# A minibinder for a bacterial TfoX/Sxy family protein

A phenylalanine flanked by glycines sits in a loop of our target, a bacterial TfoX/Sxy family protein. Beside it lie strands and loops that mix hydrophobic side chains with lysines and arginines.

The target sequence: MDTAERYATVVKALRRSRGVTTDAKGGFGTGALKTNDRIFAMLASGDRFVVKLPRSRVDALVDAGEGERYDPRHDGRLMKEWLVVGSRDGARWLALAKEALQFVRG

The starting binder, 66 residues long: SKEAEKLLKKVEKLIAFILKHFPLPDDIYIKIFERYDQVQASRKSPEYLSKQKELFRFLQKVIASQ

Co-folded model of the target and the binder:
Amino acid sequence: MDTAERYATVVKALRRSRGVTTDAKGGFGTGALKTNDRIFAMLASGDRFVVKLPRSRVDALVDAGEGERYDPRHDGRLMKEWLVVGSRDGARWLALAKEALQFVRG
Amino acid sequence: SKEAEKLLKKVEKLIAFILKHFPLPDDIYIKIFERYDQVQASRKSPEYLSKQKELFRFLQKVIASQ
Repeated sequence: MDTAERYATVVKALRRSRGVTTDAKGGFGTGALKTNDRIFAMLASGDRFVVKLPRSRVDALVDAGEGERYDPRHDGRLMKEWLVVGSRDGARWLALAKEALQFVRG
Repeated sequence: SKEAEKLLKKVEKLIAFILKHFPLPDDIYIKIFERYDQVQASRKSPEYLSKQKELFRFLQKVIASQ
């Protein structure tokens, strides 16, 4: 399963959740997942699956080797509340996207 | 083409201006650079110029909202 198909599986699982929307216009990341008009998960350039999580959670996951901090500008300026997920497992992506939904929702 | 090169320079100047003058929410910062990556990836496609125009228009809206 390629990265786009794996992401589409996550979108399909979450788009029916209350308050979850996608960017149907397809700008960057084709259909970023949003709640309260804020992105909580997306497929970014370079086939990177990115989720918004509290800084302490990002720190813990990076320390555990489960991802790296997101650098959207490609210049070493790391986003503190955004994780590039290291796993290529769709179930893991969905679990982290659900965690991100709870974070951004609340 | 010369039109595409000229517009890209304007886009890059506008990005630099925005970053210098405005604190940006995470979402806006991410949108700018992900769209810029999409523009660069489209360099050899017929959508290159139109994607630049879309990004330029978005950047103008960012400034107008400040």

Every structure and binding outcome here comes from a model, and none has been measured. Substitutions are always in the binder, and the parent sequence is the best design so far.

## The middle of the binder's second helix

Is p.Ile30Val with p.Arg35Gln a good idea or a bad one? Bad; predicted binding drops sharply. Binder Ile30 rests against target Met42, Tyr70, Met79 and Trp82, while binder Arg35 has no steady partner. The variant cannot be placed confidently. Valine may underfill that hydrophobic patch, though the two changes cannot be separated.

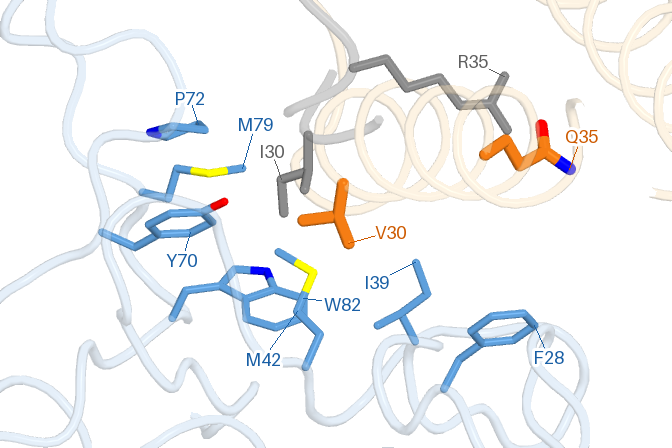
Positions of p.Ile30Val and p.Arg35Gln with target Met42, Tyr70 and Trp82; old side chains are gray, new ones orange and target residues blue. Here and below, any dashes link polar atoms that lie close in one sampled model; the description keeps to bonds found in a majority of the models.

Which binds more tightly, the parent sequence or a design with p.Glu34Ile and p.Gln38Gly? The parent, by a wide predicted margin. Binder Glu34 hydrogen-bonds to target Ser45 and Tyr70 and forms a salt bridge with target Arg48. Isoleucine can do neither, and glycine may loosen the helix, although binder Gln38 has no steady contact to lose. No reliable pose emerges.

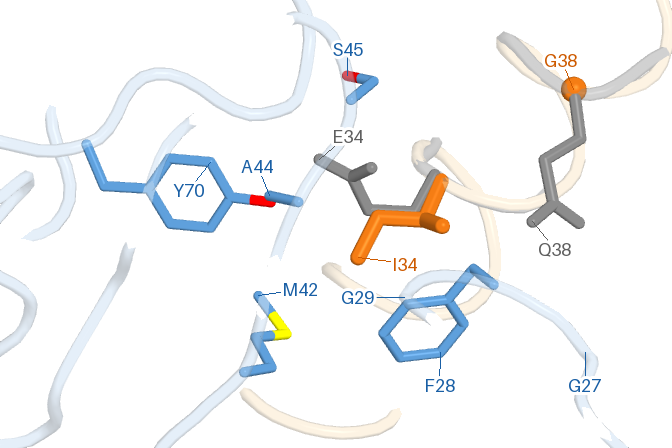
p.Glu34Ile and p.Gln38Gly, laid onto the parent's pose, with target Ala44, Ser45 and Tyr70.

Are p.Asp26Gln, p.Phe33Leu and p.Glu34Asp worth making together? Probably not; binding is predicted to fall steeply. Binder Asp26 pairs with target Lys52 and hydrogen-bonds to target Trp82, while binder Phe33 lies against target Pro72 and Arg73. Losing a charge, a ring and some of Glu34's reach could each matter, and the variant's position is uncertain.

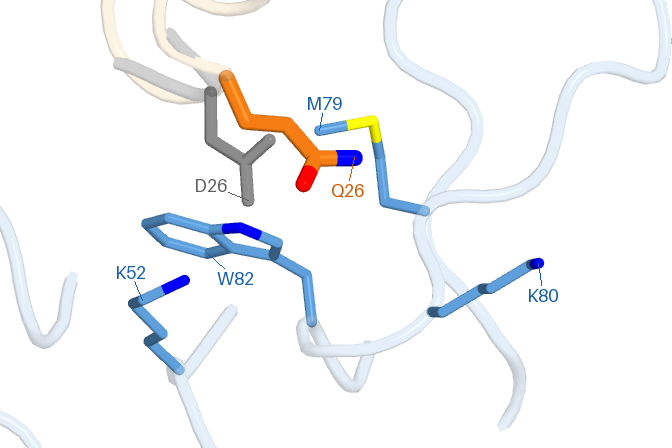
p.Asp26Gln, laid onto the parent's pose, with target Lys52, Met79 and Trp82.

What about p.Ile30Leu, p.Phe33Gln and p.Asp37Ser: good for binding or bad? Bad, with a large predicted loss. Two packing residues change, and so does binder Asp37, which hydrogen-bonds to target Ser45 and His74. Leucine branches differently from isoleucine and serine is shorter than aspartate, but without a trustworthy pose we cannot assign the blame.

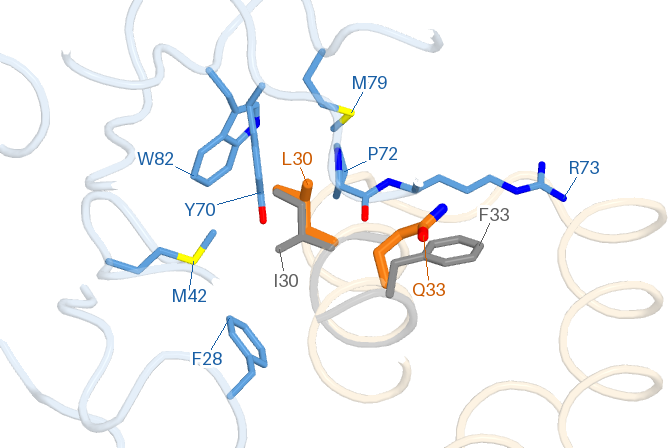
p.Ile30Leu and p.Phe33Gln, laid onto the parent's pose, with target Met42, Pro72, Arg73 and Trp82.

## The target's Arg73 loop and the binder's flanking helices

Compare a design carrying p.Leu19Glu and p.Phe33Ser with the parent: which holds the target more tightly? The variant, by prediction. In the binder's first helix, Leu19 only grazes target Arg73, whereas Glu19 forms a salt bridge with it. Binder Ser33 keeps contact with target Pro72 and Arg73 and adds a hydrogen bond to the latter. Polar partners plausibly suit this arginine, and both substitutions enter the parent sequence.

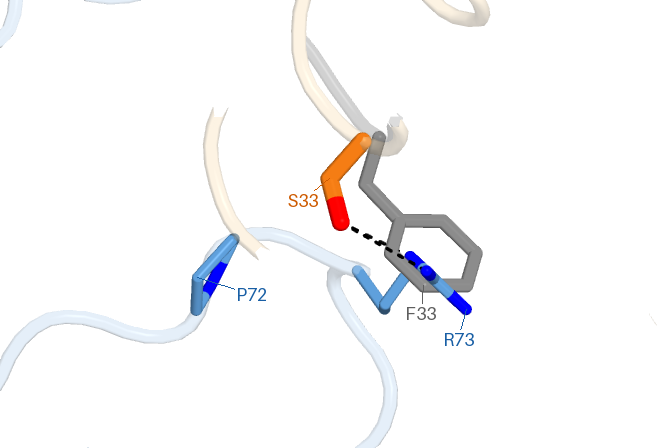
p.Phe33Ser beside target Pro72 and Arg73.

Is it worth trying p.Ser33Phe, p.Arg35Lys and p.Gln40Leu? Probably, yes; a gain in binding is predicted. The restored binder Phe33 gives up the hydrogen bond but still covers target Pro72 and Arg73. Binder Lys35 leans on target Phe28, which Arg35 only brushes, and position 40 has no steady contact either way.

Elsewhere, binder Glu19 and Asp27 gain salt bridges to target Arg77 and Arg38 respectively, while binder Tyr29 leaves target Pro72 and Arg73. No single substitution can take the credit, and all three carry forward.

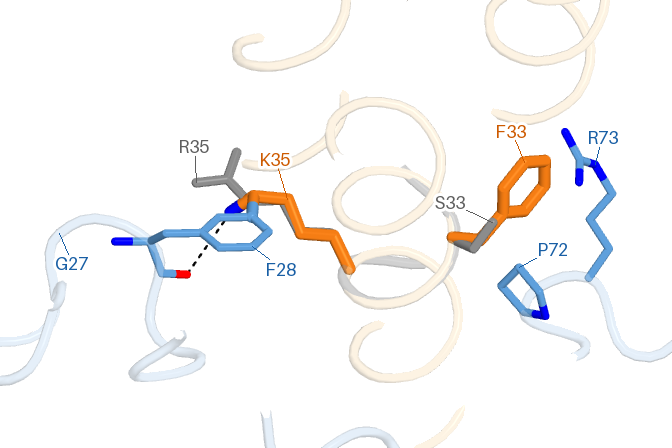
p.Ser33Phe and p.Arg35Lys with target Phe28, Pro72 and Arg73.

Would p.Val11Ile with p.Leu55Tyr be a good move or a bad one? Good; predicted affinity rises. These positions, in the first and third helices, make no steady target contact before or after. Binder Tyr29 settles against target Pro72 and Met79, while binder Asp27 loses target Arg38. The contacts do not explain the gain, though the larger side chains may adjust the binder's own packing. Both join the parent sequence.

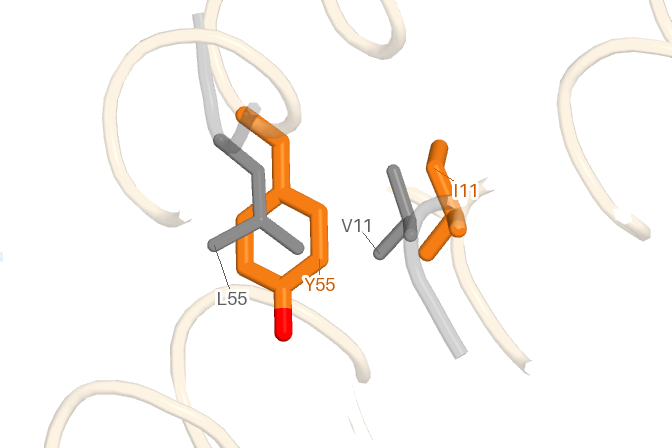
p.Val11Ile and p.Leu55Tyr, with no target residue close enough to be drawn.

## The target's Phe28 loop and the adjoining strands

Which is the tighter binder, the parent or a design with p.Lys31Ile and p.Gln38Glu? The parent, by far, in the model. Its Lys31 and Gln38 both lie against target Phe28. Binder Ile31 touches target Ile39 instead, Glu38 only skims the loop, and binder Glu34 loses the ring too. Uncovering Phe28 seems costly, even though the substitution removes a positive charge near target Lys34.

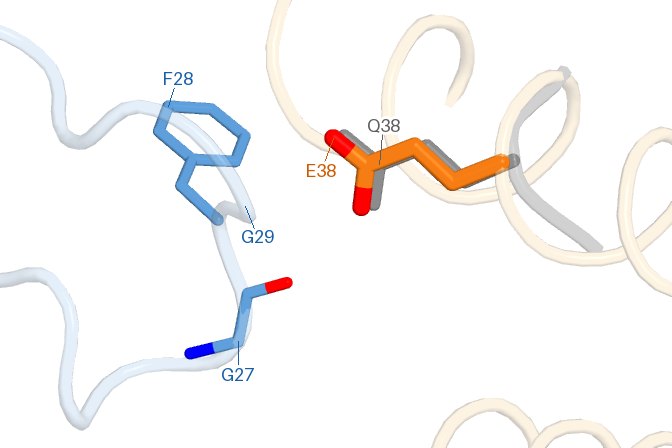
p.Gln38Glu beside target Gly27, Phe28 and Gly29.

Does p.Lys31Ile pay off alongside p.Phe56Tyr? Probably not; weaker binding is expected. Position 56 has no steady target contact in either form. Binder Ile31 trades target Phe28 for Thr30 and Ile39, and binder Glu19 loses target Arg77, although binder Asp27 regains target Arg38. Lysine's long, flexible chain may reach the ring better than a branched one.

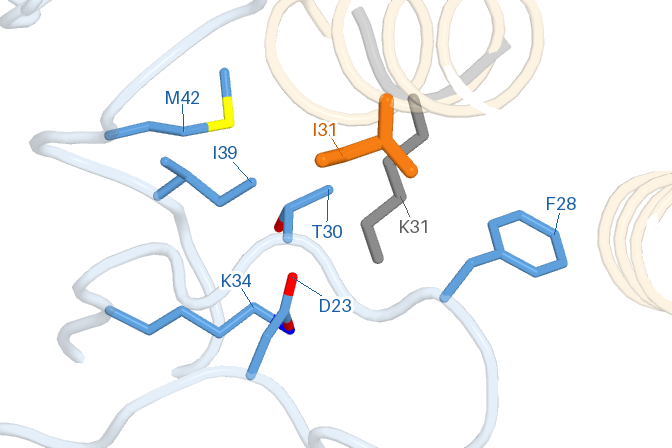
p.Lys31Ile among target Phe28, Thr30, Lys34 and Ile39.

Good idea or bad: p.Tyr29Arg with p.Ile30Phe? Bad; modelled binding falls a long way. Binder Tyr29 covers target Pro72, Arg73 and Met79, and Ile30 now touches target Phe28 as well as the hydrophobic patch. Arginine may be repelled by this basic loop, and phenylalanine may crowd the patch. The model finds no convincing placement to check either idea against.

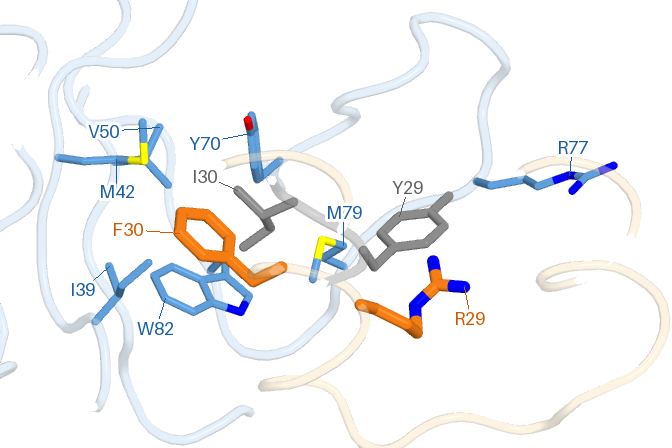
p.Tyr29Arg and p.Ile30Phe with target Met42, Tyr70, Arg77, Met79 and Trp82.

Set p.Pro23Lys with p.Lys31Ile against the parent: which binds better? The parent is predicted to. Binder loop position 23 has no steady partner either way, and Ile31 again moves to target Thr30 and Ile39. Binder Lys35 and Val39 pick up target Phe28, but binder Glu34 and Gln38 lose it. Three setbacks sharing Ile31 cast suspicion on it, without isolating it.

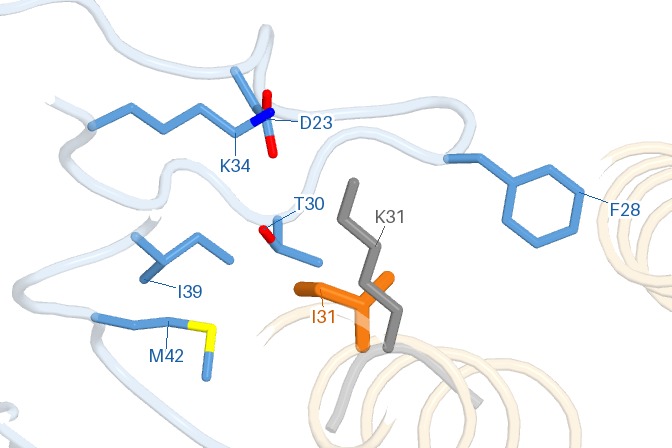
p.Lys31Ile with target Phe28, Thr30 and Ile39.

Is p.Gln38Glu with p.Ile63Ala worthwhile? Probably not; the model expects binding to weaken. Binder Glu38 loses the contact that Gln38 makes with target Phe28, and binder Glu34 loses the ring as well. A neutral amide may suit an aromatic face better than a negative charge does. Position 63 has no steady target contact, but shrinking it could affect the binder's fold.

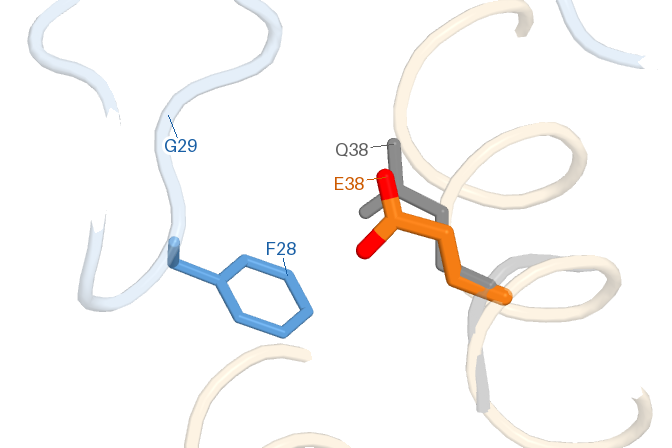
p.Gln38Glu near target Phe28 and Gly29.

## Along the second helix, from target Lys52 to target Phe28

Are p.Asp26Ile and p.Lys31Leu good or bad for binding? Bad; predicted affinity declines. Binder Ile26 still touches target Met79 but forfeits the salt bridge to target Lys52 and the hydrogen bond to target Trp82. Binder Leu31 meets target Thr30 instead of Phe28. Removing the charges near target Glu81 and Lys34 apparently does not repay these losses.

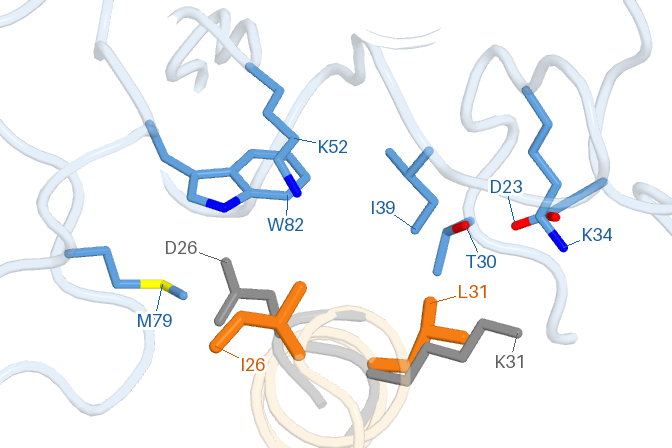
p.Asp26Ile and p.Lys31Leu with target Thr30, Lys52, Met79 and Trp82.

Between the parent and a design with p.Asp26Gly and p.Asp27Tyr, which grips more tightly? The parent, with a large computed advantage. Glycine cannot bridge to target Lys52, and a bulky tyrosine may disrupt the hydrogen bond from binder Asp27 to the backbone of target Ile39. Where this variant would sit is unclear.

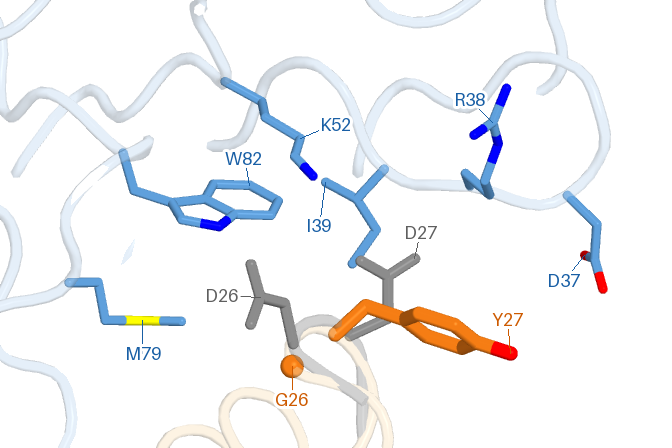
p.Asp26Gly and p.Asp27Tyr, laid onto the parent's pose, with target Arg38, Ile39, Lys52 and Trp82.

Is p.Ile30Val with p.Lys35Gln worth a try? Probably not; a steep fall in binding is predicted. Binder Val30 keeps the hydrophobic patch but loses target Phe28, as do binder Glu34 and Gln38. Binder Gln35 rests on Phe28 and hydrogen-bonds to its backbone, where Lys35 now only brushes the loop. A new hydrogen bond thus guarantees nothing; the shorter side chain at 30 may cost more.

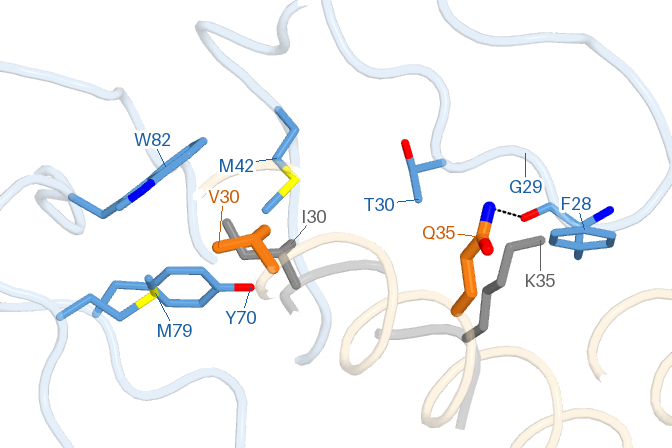
p.Ile30Val and p.Lys35Gln with target Phe28, Met42, Tyr70 and Trp82.

And p.Lys31Arg with p.Phe33Leu: wise or unwise? Unwise; predicted binding is much weaker. Binder Arg31 leaves target Phe28 to pair with target Asp37, and binder Leu33 keeps target Pro72 but loses Arg73. The whole pose shifts, with binder Asp26 exchanging target Lys52 for Arg77. The new salt bridges may be drawing the binder out of a better fit.

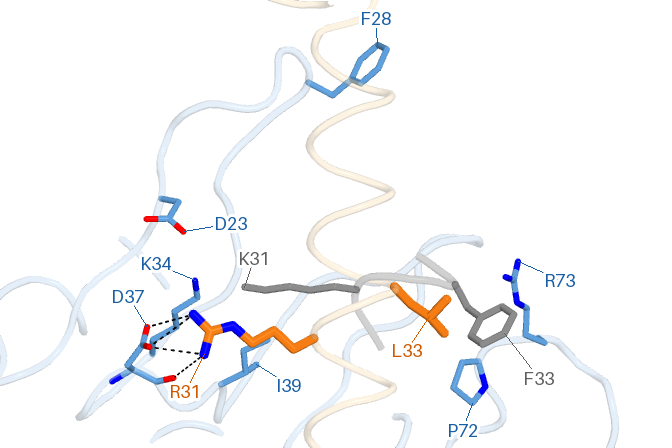
p.Lys31Arg and p.Phe33Leu with target Phe28, Asp37, Pro72 and Arg73.

Which binds more strongly, a design with p.Phe33Pro and p.Gln38His or the parent? The parent, predicted to lead by a long way. Binder Phe33 covers target Pro72 and Arg73, and binder Gln38 touches target Phe28. The variant has no dependable pose, possibly because proline interrupts the backbone hydrogen bonds of the main binding helix.

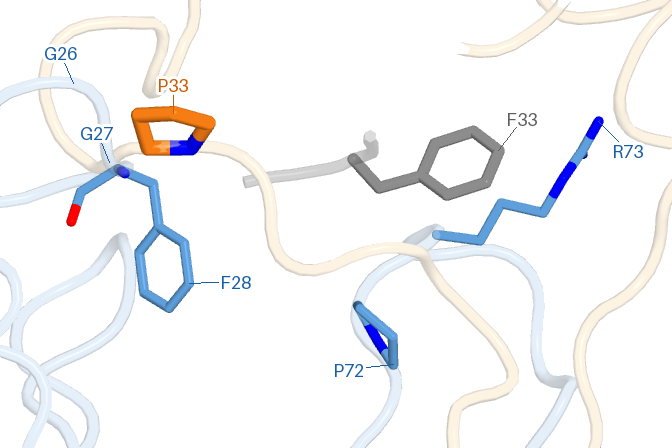
p.Phe33Pro, laid onto the parent's pose, with target Pro72 and Arg73.

## What this target wants from a binder

The best design differs from the start by p.Val11Ile, p.Leu19Glu, p.Arg35Lys, p.Gln40Leu and p.Leu55Tyr. It has a confidently modelled interface and far better predicted binding.

Its sequence: SKEAEKLLKKIEKLIAFIEKHFPLPDDIYIKIFEKYDQVLASRKSPEYLSKQKEYFRFLQKVIASQ

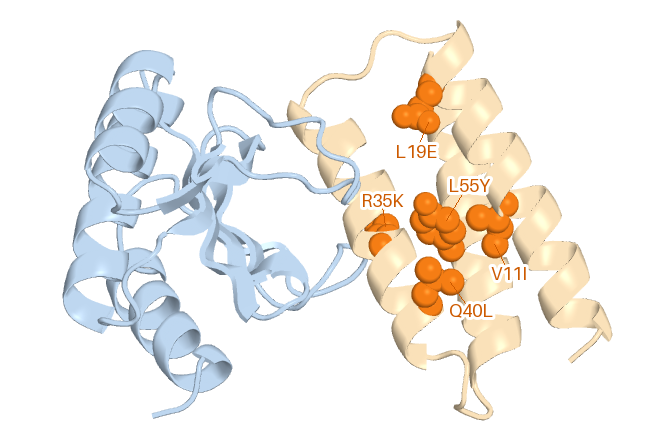
The whole final complex, with the target pale blue, the binder pale orange and side chains that differ from the start as orange spheres.

The predictions favor an intact second helix with isoleucine at binder position 30, against target Phe28, Met42, Tyr70, Met79 and Trp82. Beside it, binder Tyr29 and Phe33 cover target Pro72 and Arg73, although serine at 33 also appears in an improved design. Binder Lys31 and Gln38 offer long, unbranched chains to target Phe28.

Around this centre, the predictions favor acidic side chains on the binder: Glu19 for target Arg73 and Arg77, Asp26 for target Lys52 and Trp82, Asp27 for the backbone of target Ile39, Glu34 for target Ser45, Tyr70 and Arg48, and Asp37 for target Ser45 and His74.

They argue against reshaping Ile30, removing those acids, replacing Lys31 with isoleucine, leucine or arginine, placing glutamate at 38, or putting glycine or proline into the binding helix. Because every design changes several residues at once, each of these preferences remains an inference.